User: The target is the N-terminal MTTase domain of RimO, the ribosomal protein uS12 methylthiotransferase of Lawsonia intracellularis.

Target sequence: LRCHAISLGCPKNRVDTERLLGSLGIPLTFIDYPNNADFVFINTCSFIHTAVQESVNTILQLVADVEELSEKPFIIVAGCFVGRYGEKILKKDIPEVDLWLDNKEIESWNEQILLALN

Starting antibody Fv: VH: QVELVQSGAEVKKPGESLKISCKGSGYDKGIPFIGWVRQAPGKGLEWMGEIDLKKGETEYSPSFQGQVTISADKSISTAYLQWSSLKASDTAMYYCARYLHLMGIQFYWGQGTLVTVSS VL: DIALTQPASVSGSPGQSITISCTGTSSDDGILEYVSWYQQHPGKAPKLMIYENSNRPSGVSNRFSGSKSGNTASLTISGLQAEDEADYYCSSFVGDDTYLVFGGGTKLTVL

Predicted complex (target, then binder):
Amino acid sequence: LRCHAISLGCPKNRVDTERLLGSLGIPLTFIDYPNNADFVFINTCSFIHTAVQESVNTILQLVADVEELSEKPFIIVAGCFVGRYGEKILKKDIPEVDLWLDNKEIESWNEQILLALN
Amino acid sequence: QVELVQSGAEVKKPGESLKISCKGSGYDKGIPFIGWVRQAPGKGLEWMGEIDLKKGETEYSPSFQGQVTISADKSISTAYLQWSSLKASDTAMYYCARYLHLMGIQFYWGQGTLVTVSS
Amino acid sequence: DIALTQPASVSGSPGQSITISCTGTSSDDGILEYVSWYQQHPGKAPKLMIYENSNRPSGVSNRFSGSKSGNTASLTISGLQAEDEADYYCSSFVGDDTYLVFGGGTKLTVL
């Protein structure tokens, strides 16, 4: 599977995101753009005061960028942003995201991702 | 940046129809909701309802259900507020706002459209 | 249904702090989750001052602060200035985030 990964907040998050995804036990190829991706993974952070606005802007921009593609990637958003707002309001406002992963449930992310990708 | 431009002021008589507009820039950036807010002279703000520009789905305040029609033309990023038969009590300033429901609403407001309904 | 109650007016002198309250009055004890505050000068559209109970948008002075305790939200303006004289509205989405509700508004007078 081809994965486009976006990590917000700090540069360390990119490394942590790729290590997490690499631990899923499925073959992944990381690519630099959402074009031709099978899925996109956005790891959010709310550590910095502006992180919420950055998360919203990044997610909305990604949704806009892939809207014009004939083969839209599956969109996964994970992390502190998700835990902050909860899935219900997030699905209402940004229905284009296929899977929301709460950081408080990180131990089940692997199972949820594998289930959704099948 | 999101920017909302509303149609100009209207002076109408009771019983006339009216359709006012709210045109946004940046719609393609994924903020889907436009809401309408009424402010009668000397009164507070009242949310009338909203439309999801992506899905075309509307939601109305119970106080305004059946009293107005909210619609949109996604191709030109424009929402509308429409009356089939105006009443004098419809005299008010009408604002549109563009927002998400998360974050406690990030309102981007239009400049307002003054509607005056009098004999 | 759910209403948001604000005092009709408050006043203060330049340099003082004032607080405006916003209380939910639903018979169902509606819990305000995300409260926003708007400033409106005469003849102008409302301006967002506080979102998510306590967060300031970019460009809003740190003299404005928000808080929430239980079903009551508060907007506090410190270092009161003449330009703060305006109407202030709280708002929240209610009914499973279906309906937006505004408070009745509070007129702030700077003496």

Reply: Every structure and binding effect here is computed, and none is measured.

User: Numbering each chain sequentially, what does heavy-chain F33K + L100N with light-chain Y34I + E52I do?

Reply: Predicted binding is far weaker. Light-chain Tyr34 and Glu52 hold target Arg84 and Tyr85 through packing, hydrogen bonds and a salt bridge, and isoleucine cannot supply those polar links. Heavy-chain Leu100 rests against target Asp93, which heavy-chain Phe33 grazes. The variant has no reliable pose, and no single swap can be blamed.

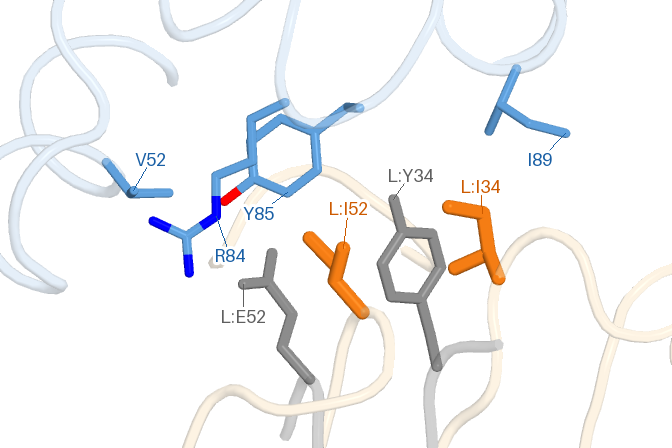
Light-chain E52I + Y34I are shown with target Arg84 and Tyr85, with old side chains gray, new ones orange and target residues blue. These views use one predicted model apiece and draw its polar contacts as dashes; the text counts only contacts that most of the models share.

User: What about heavy-chain L100E alone?

Reply: It makes predicted binding much weaker. No dependable complex emerges, but the leucine lies against target Asp93, so a glutamate there probably meets charge repulsion.

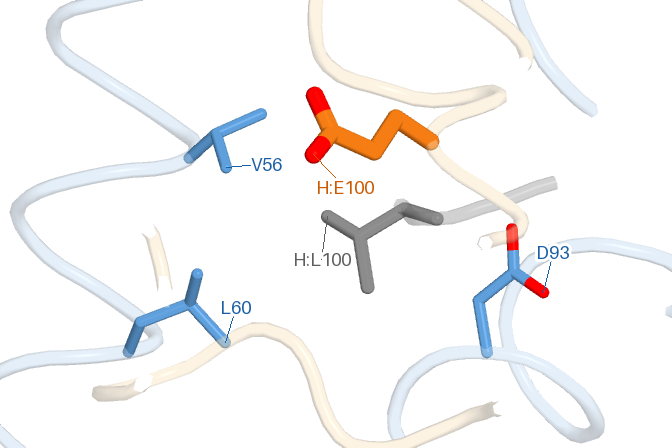
Heavy-chain L100E is shown with target Val56, Leu60 and Asp93.

User: And heavy-chain H101A + L102R?

Reply: Again, binding is predicted to be far weaker. Both original residues touch target Ile89 and form backbone hydrogen bonds to target Asp93, and the histidine adds a side-chain bond. Alanine cannot make that bond, and arginine may suit the leucine's partly nonpolar site poorly, though the new arrangement is uncertain.

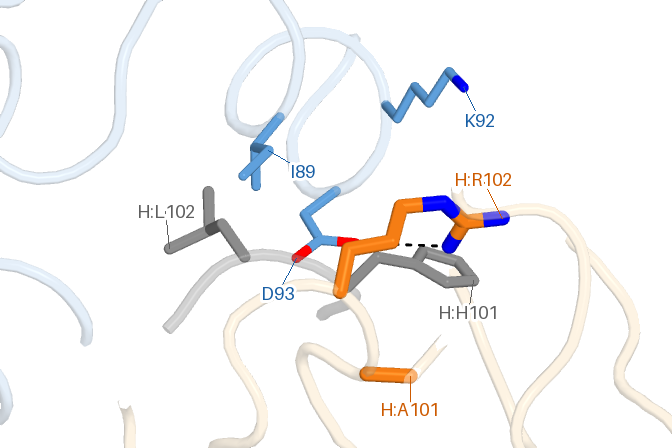
Heavy-chain H101A + L102R appear with target Ile89, Lys92 and Asp93, the old binder overlaid on the new pose.

User: How does heavy-chain H101Y + M103W with light-chain E52V + N55Y fare?

Reply: Much weaker binding is predicted, with no trustworthy pose. Valine cannot keep light-chain Glu52's salt bridge to target Arg84, and tryptophan might crowd heavy-chain Met103's spot against target Val52, Val56 and Tyr85. This step cannot separate the four swaps.

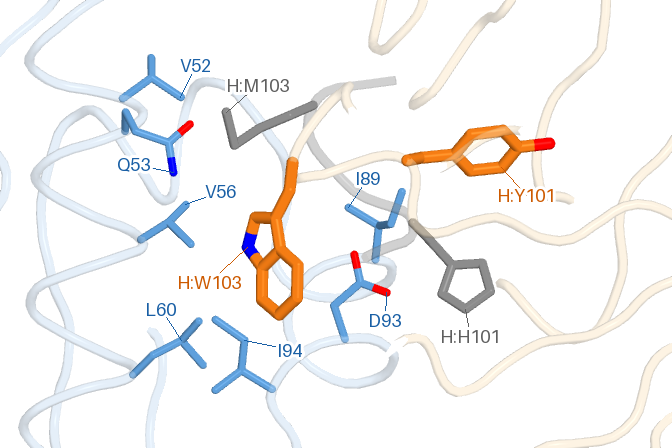
Heavy-chain H101Y + M103W are drawn with target Val52, Val56, Ile89 and Asp93.

User: What happens with heavy-chain G30D?

Reply: Predicted binding is about the same. The glycine only brushes target Leu60, whereas aspartate contacts target Ala64 and hydrogen-bonds to its backbone. It also approaches target Glu67, whose like charge may cancel the gain.

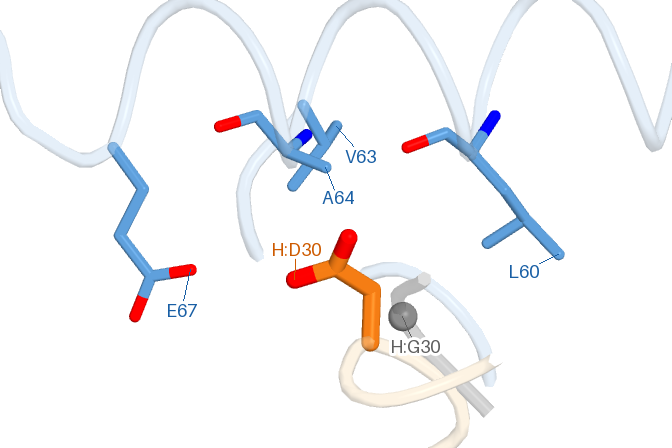
Heavy-chain G30D appears with target Leu60, Ala64 and Glu67.

User: And light-chain E52Q?

Reply: Little changes in predicted binding, so the starting design stays. Glutamine replaces the salt bridge to target Arg84 with a hydrogen bond and keeps the bond to target Tyr85. A neutral polar side chain seems sufficient here.

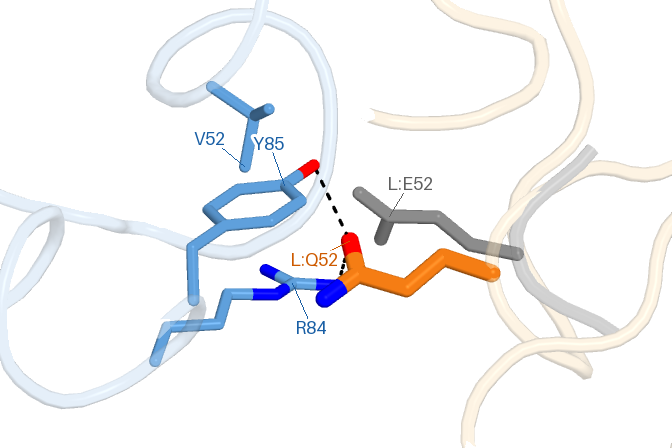
Light-chain E52Q is shown with target Arg84 and Tyr85.

User: What does light-chain Y34M do?

Reply: Predicted binding is slightly stronger, making this the best design so far. Tyrosine bonds to target Arg84's backbone and leans on target Tyr85, while methionine hardly reaches that ring. The contacts do not explain the gain.

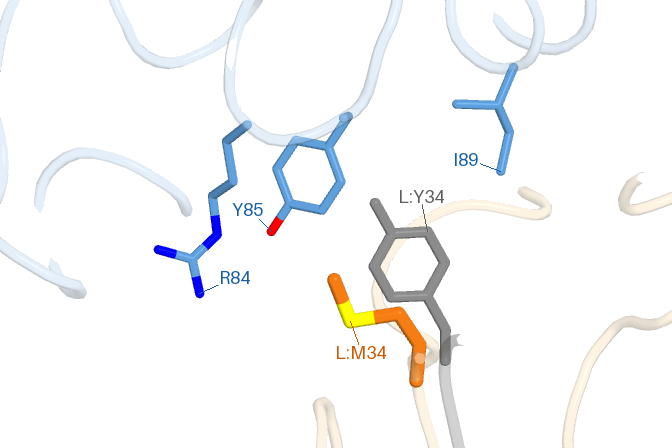
Light-chain Y34M is drawn with target Arg84, Tyr85 and Ile89.

User: On that design, what about heavy-chain K29S + F33Y + M103L with light-chain E33Y?

Reply: This step leaves predicted binding far weaker. Beforehand, heavy-chain Phe33 sits against target Lys92 and Asp93, and heavy-chain Met103 against target Val52 and Val56. The other two positions make little or no contact. Without a credible new pose, the cause stays open.

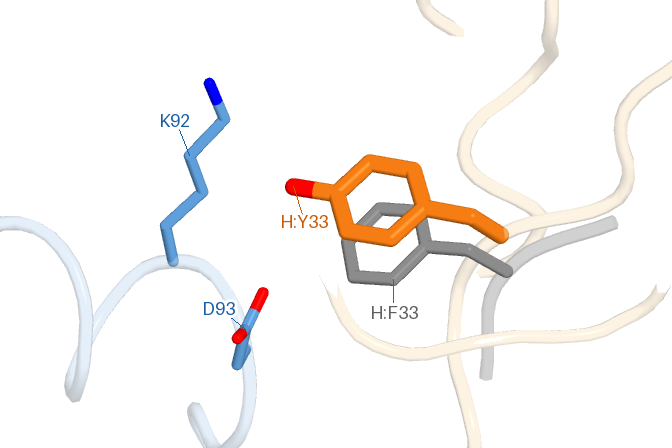
Heavy-chain F33Y appears with target Lys92 and Asp93.

User: And heavy-chain D52F with light-chain M34F?

Reply: Slightly stronger binding is predicted, and both swaps carry forward. In CDR-H2, the aspartate has no lasting contact, whereas phenylalanine reaches target Pro95. In CDR-L1, the other phenylalanine restores packing against target Tyr85. Aromatic rings generally pair well with proline and tyrosine, so either swap could contribute.

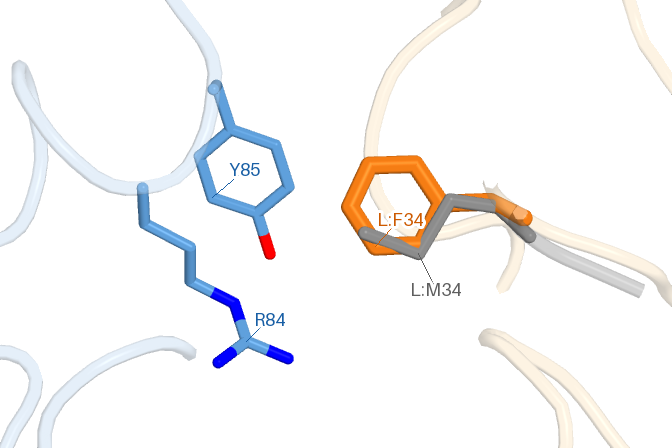
Light-chain M34F is shown with target Arg84 and Tyr85.

User: What comes of heavy-chain I31N?

Reply: Predicted binding holds level, so the swap is not kept. Unlike isoleucine, asparagine engages the target, hydrogen-bonding to its Glu96 and its Asp93 backbone. The cost of stripping water from polar groups, or contacts lost elsewhere, may offset these bonds.

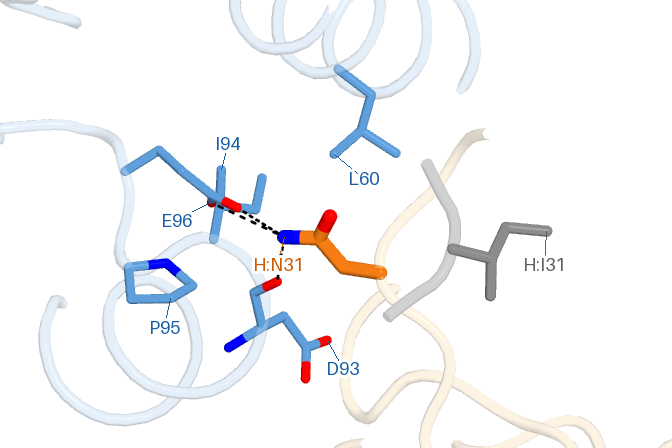
Heavy-chain I31N is drawn with target Asp93, Pro95 and Glu96.

User: How about heavy-chain F33H + K55Y + M103L with light-chain L32I?

Reply: Predicted binding roughly matches the best design so far. Heavy-chain His33 adds hydrogen bonds to target Lys92 and Asp93, and heavy-chain Tyr55 gains a hold on target Pro95 and Glu96. However, heavy-chain Leu103 retains only target Val56, and heavy-chain His101 loses its side-chain bond to target Asp93. Light-chain position 32 stays out of contact. Gains and losses may balance.

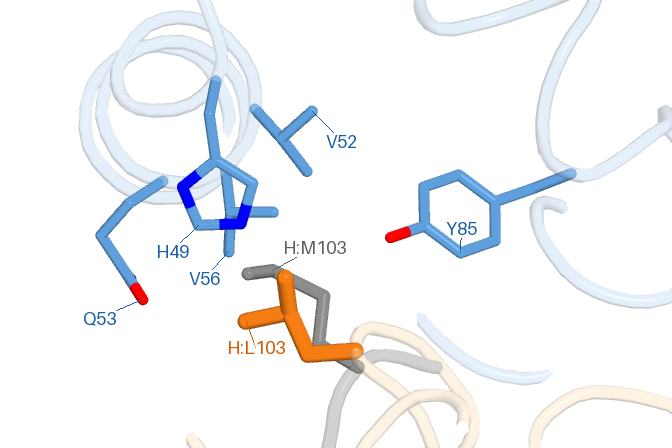
Heavy-chain M103L appears with target Val52, Gln53, Val56 and Tyr85.

User: What does heavy-chain L102T give?

Reply: There is no clear shift in predicted binding. Threonine keeps leucine's contacts with target Tyr85 and Ile89 and its backbone bond to target Asp93. It trades packing on that aspartate for a side-chain hydrogen bond, apparently an even exchange.

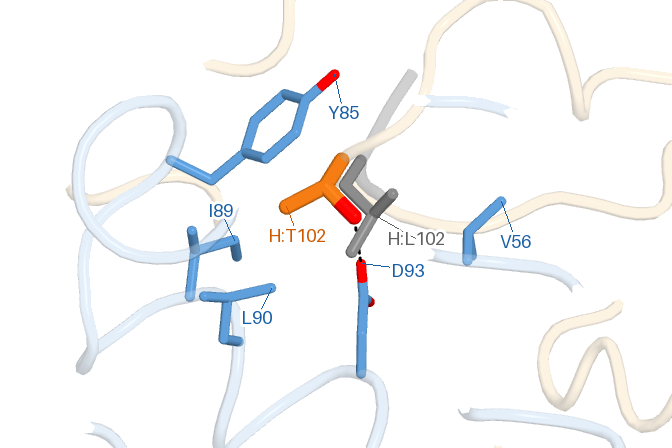
Heavy-chain L102T is shown with target Tyr85, Ile89 and Asp93.

User: And heavy-chain M103L by itself?

Reply: Predicted binding is essentially unchanged, and the best design so far stands. Methionine spans target Val52, Gln53, Val56 and Tyr85, while leucine here meets only the tyrosine. This tolerance suggests that M103L alone does not account for the earlier large loss.

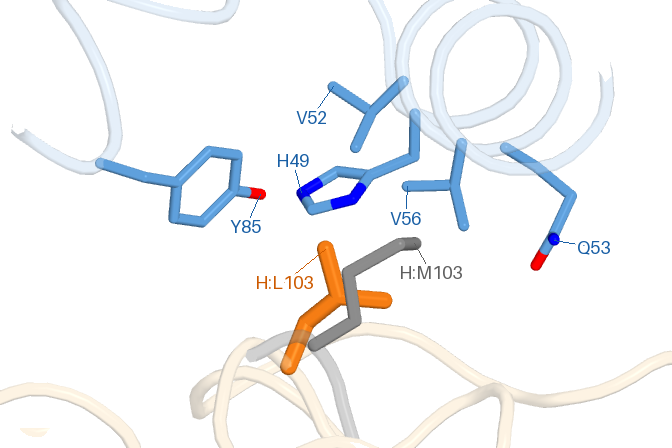
Heavy-chain M103L is drawn with target Val52, Gln53, Val56 and Tyr85.

User: What about heavy-chain L100M + L102T + G104M with light-chain T98V?

Reply: Together they make predicted binding slightly stronger, and all four are kept. Heavy-chain Met100 stays against target Asp93, while heavy-chain Thr102 adds a hydrogen bond to it and reaches target Leu90. Light-chain Val98 settles against target Lys88 and Lys92, where threonine only skims the latter. Heavy-chain position 104 has no stable contact either way. Since L102T alone is neutral, the gain probably involves the other swaps.

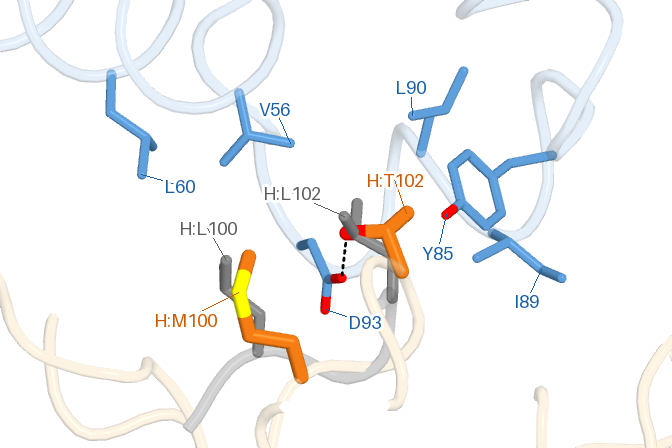
Heavy-chain L100M + L102T appear with target Tyr85, Ile89, Leu90 and Asp93.

User: How does heavy-chain K54H do?

Reply: Binding is predicted to stay much the same. Lysine forms salt bridges with target Glu67 and Glu96, and histidine makes no persistent contact. Those bridges may be worth little, as is common near solvent.

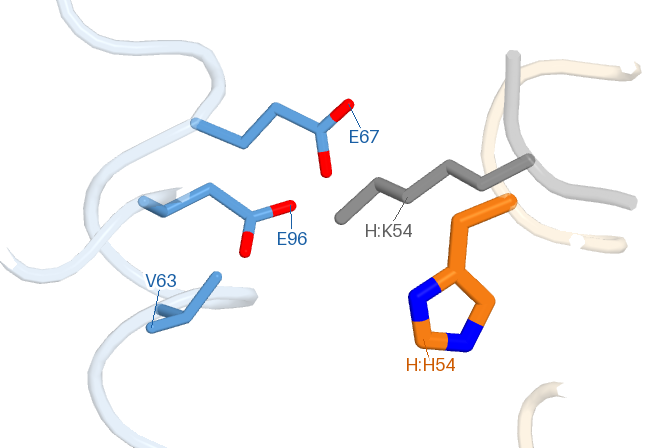
Heavy-chain K54H is shown with target Glu67 and Glu96.

User: And heavy-chain F33W + K55L?

Reply: Predicted binding hardly moves, so neither is adopted. Tryptophan keeps phenylalanine's contact with target Lys92 and adds a hydrogen bond to target Asp93. Leucine, like lysine, just grazes target Pro95. The extra bond brings no evident benefit.

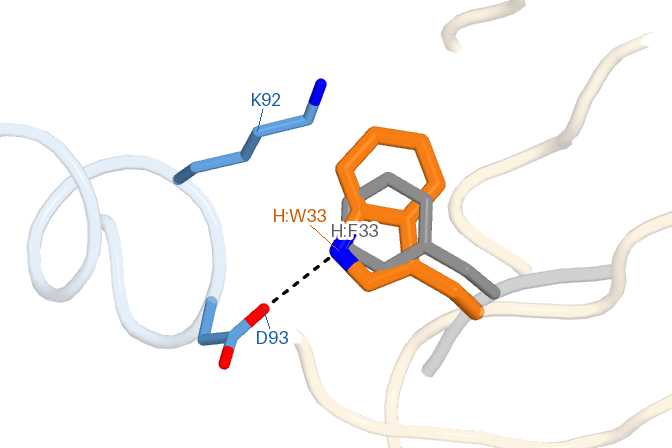
Heavy-chain F33W is drawn with target Lys92 and Asp93.

User: What does heavy-chain H101Y do alone?

Reply: Predicted binding is stronger, and the swap is kept. Tyrosine loses histidine's side-chain bond to target Asp93 but preserves the backbone bond and the packing against target Lys92 and Asp93. Neighbouring heavy-chain Met100 now reaches target Leu60 and Ile94, so the loop may seat better. The earlier loss involving H101Y probably reflects its companion swaps or the different background.

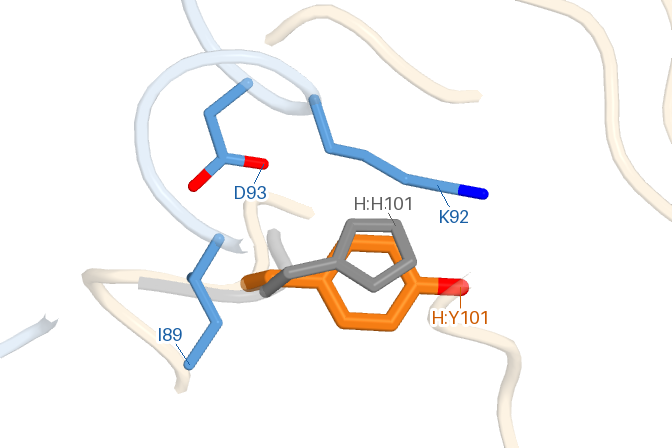
Heavy-chain H101Y appears with target Ile89, Lys92 and Asp93.

User: Which design is best overall?

Reply: It carries heavy-chain D52F + L100M + H101Y + L102T + G104M and light-chain Y34F + T98V. Its predicted binding is far stronger than the starting design's, with a confidently modelled interface.

Final sequence: VH: QVELVQSGAEVKKPGESLKISCKGSGYDKGIPFIGWVRQAPGKGLEWMGEIFLKKGETEYSPSFQGQVTISADKSISTAYLQWSSLKASDTAMYYCARYMYTMMIQFYWGQGTLVTVSS VL: DIALTQPASVSGSPGQSITISCTGTSSDDGILEFVSWYQQHPGKAPKLMIYENSNRPSGVSNRFSGSKSGNTASLTISGLQAEDEADYYCSSFVGDDVYLVFGGGTKLTVL

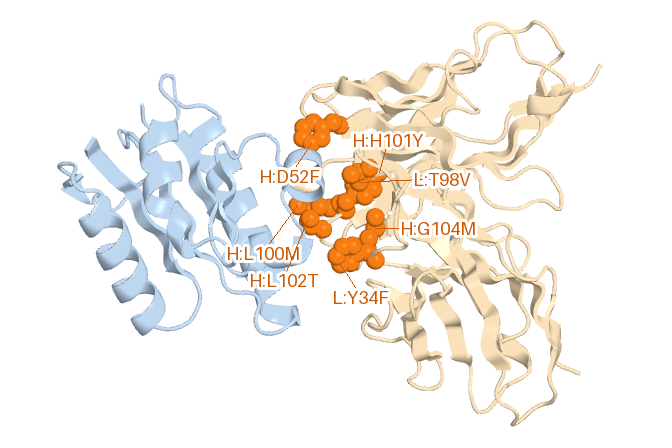
The whole final complex shows the target in pale blue and the binder in pale orange, with side chains changed from the start as orange spheres.

User: What does this target want from a binder?

Reply: The predictions favor a CDR-H3 anchored on target Asp93 by backbone hydrogen bonds from heavy-chain positions 101 and 102. On the heavy chain, they prefer tyrosine at 101 and accept leucine or threonine at 102. Methionine or leucine suits heavy-chain 100 and 103, near the nonpolar patch around target Val56.

Around that core, the favored design places heavy-chain Phe52 on target Pro95, light-chain Phe34 on target Tyr85 and light-chain Val98 on target Lys92, though none is tested alone. Light-chain 52 takes glutamate or glutamine to bond with target Arg84 and Tyr85.

The predictions give little reward for extra peripheral hydrogen bonds. They disfavor negative charge at heavy-chain 100 and the heavy-chain Ala101 and Arg102 pair. Less certainly, since it appears only alongside other swaps, they also argue against a nonpolar side chain at light-chain 52.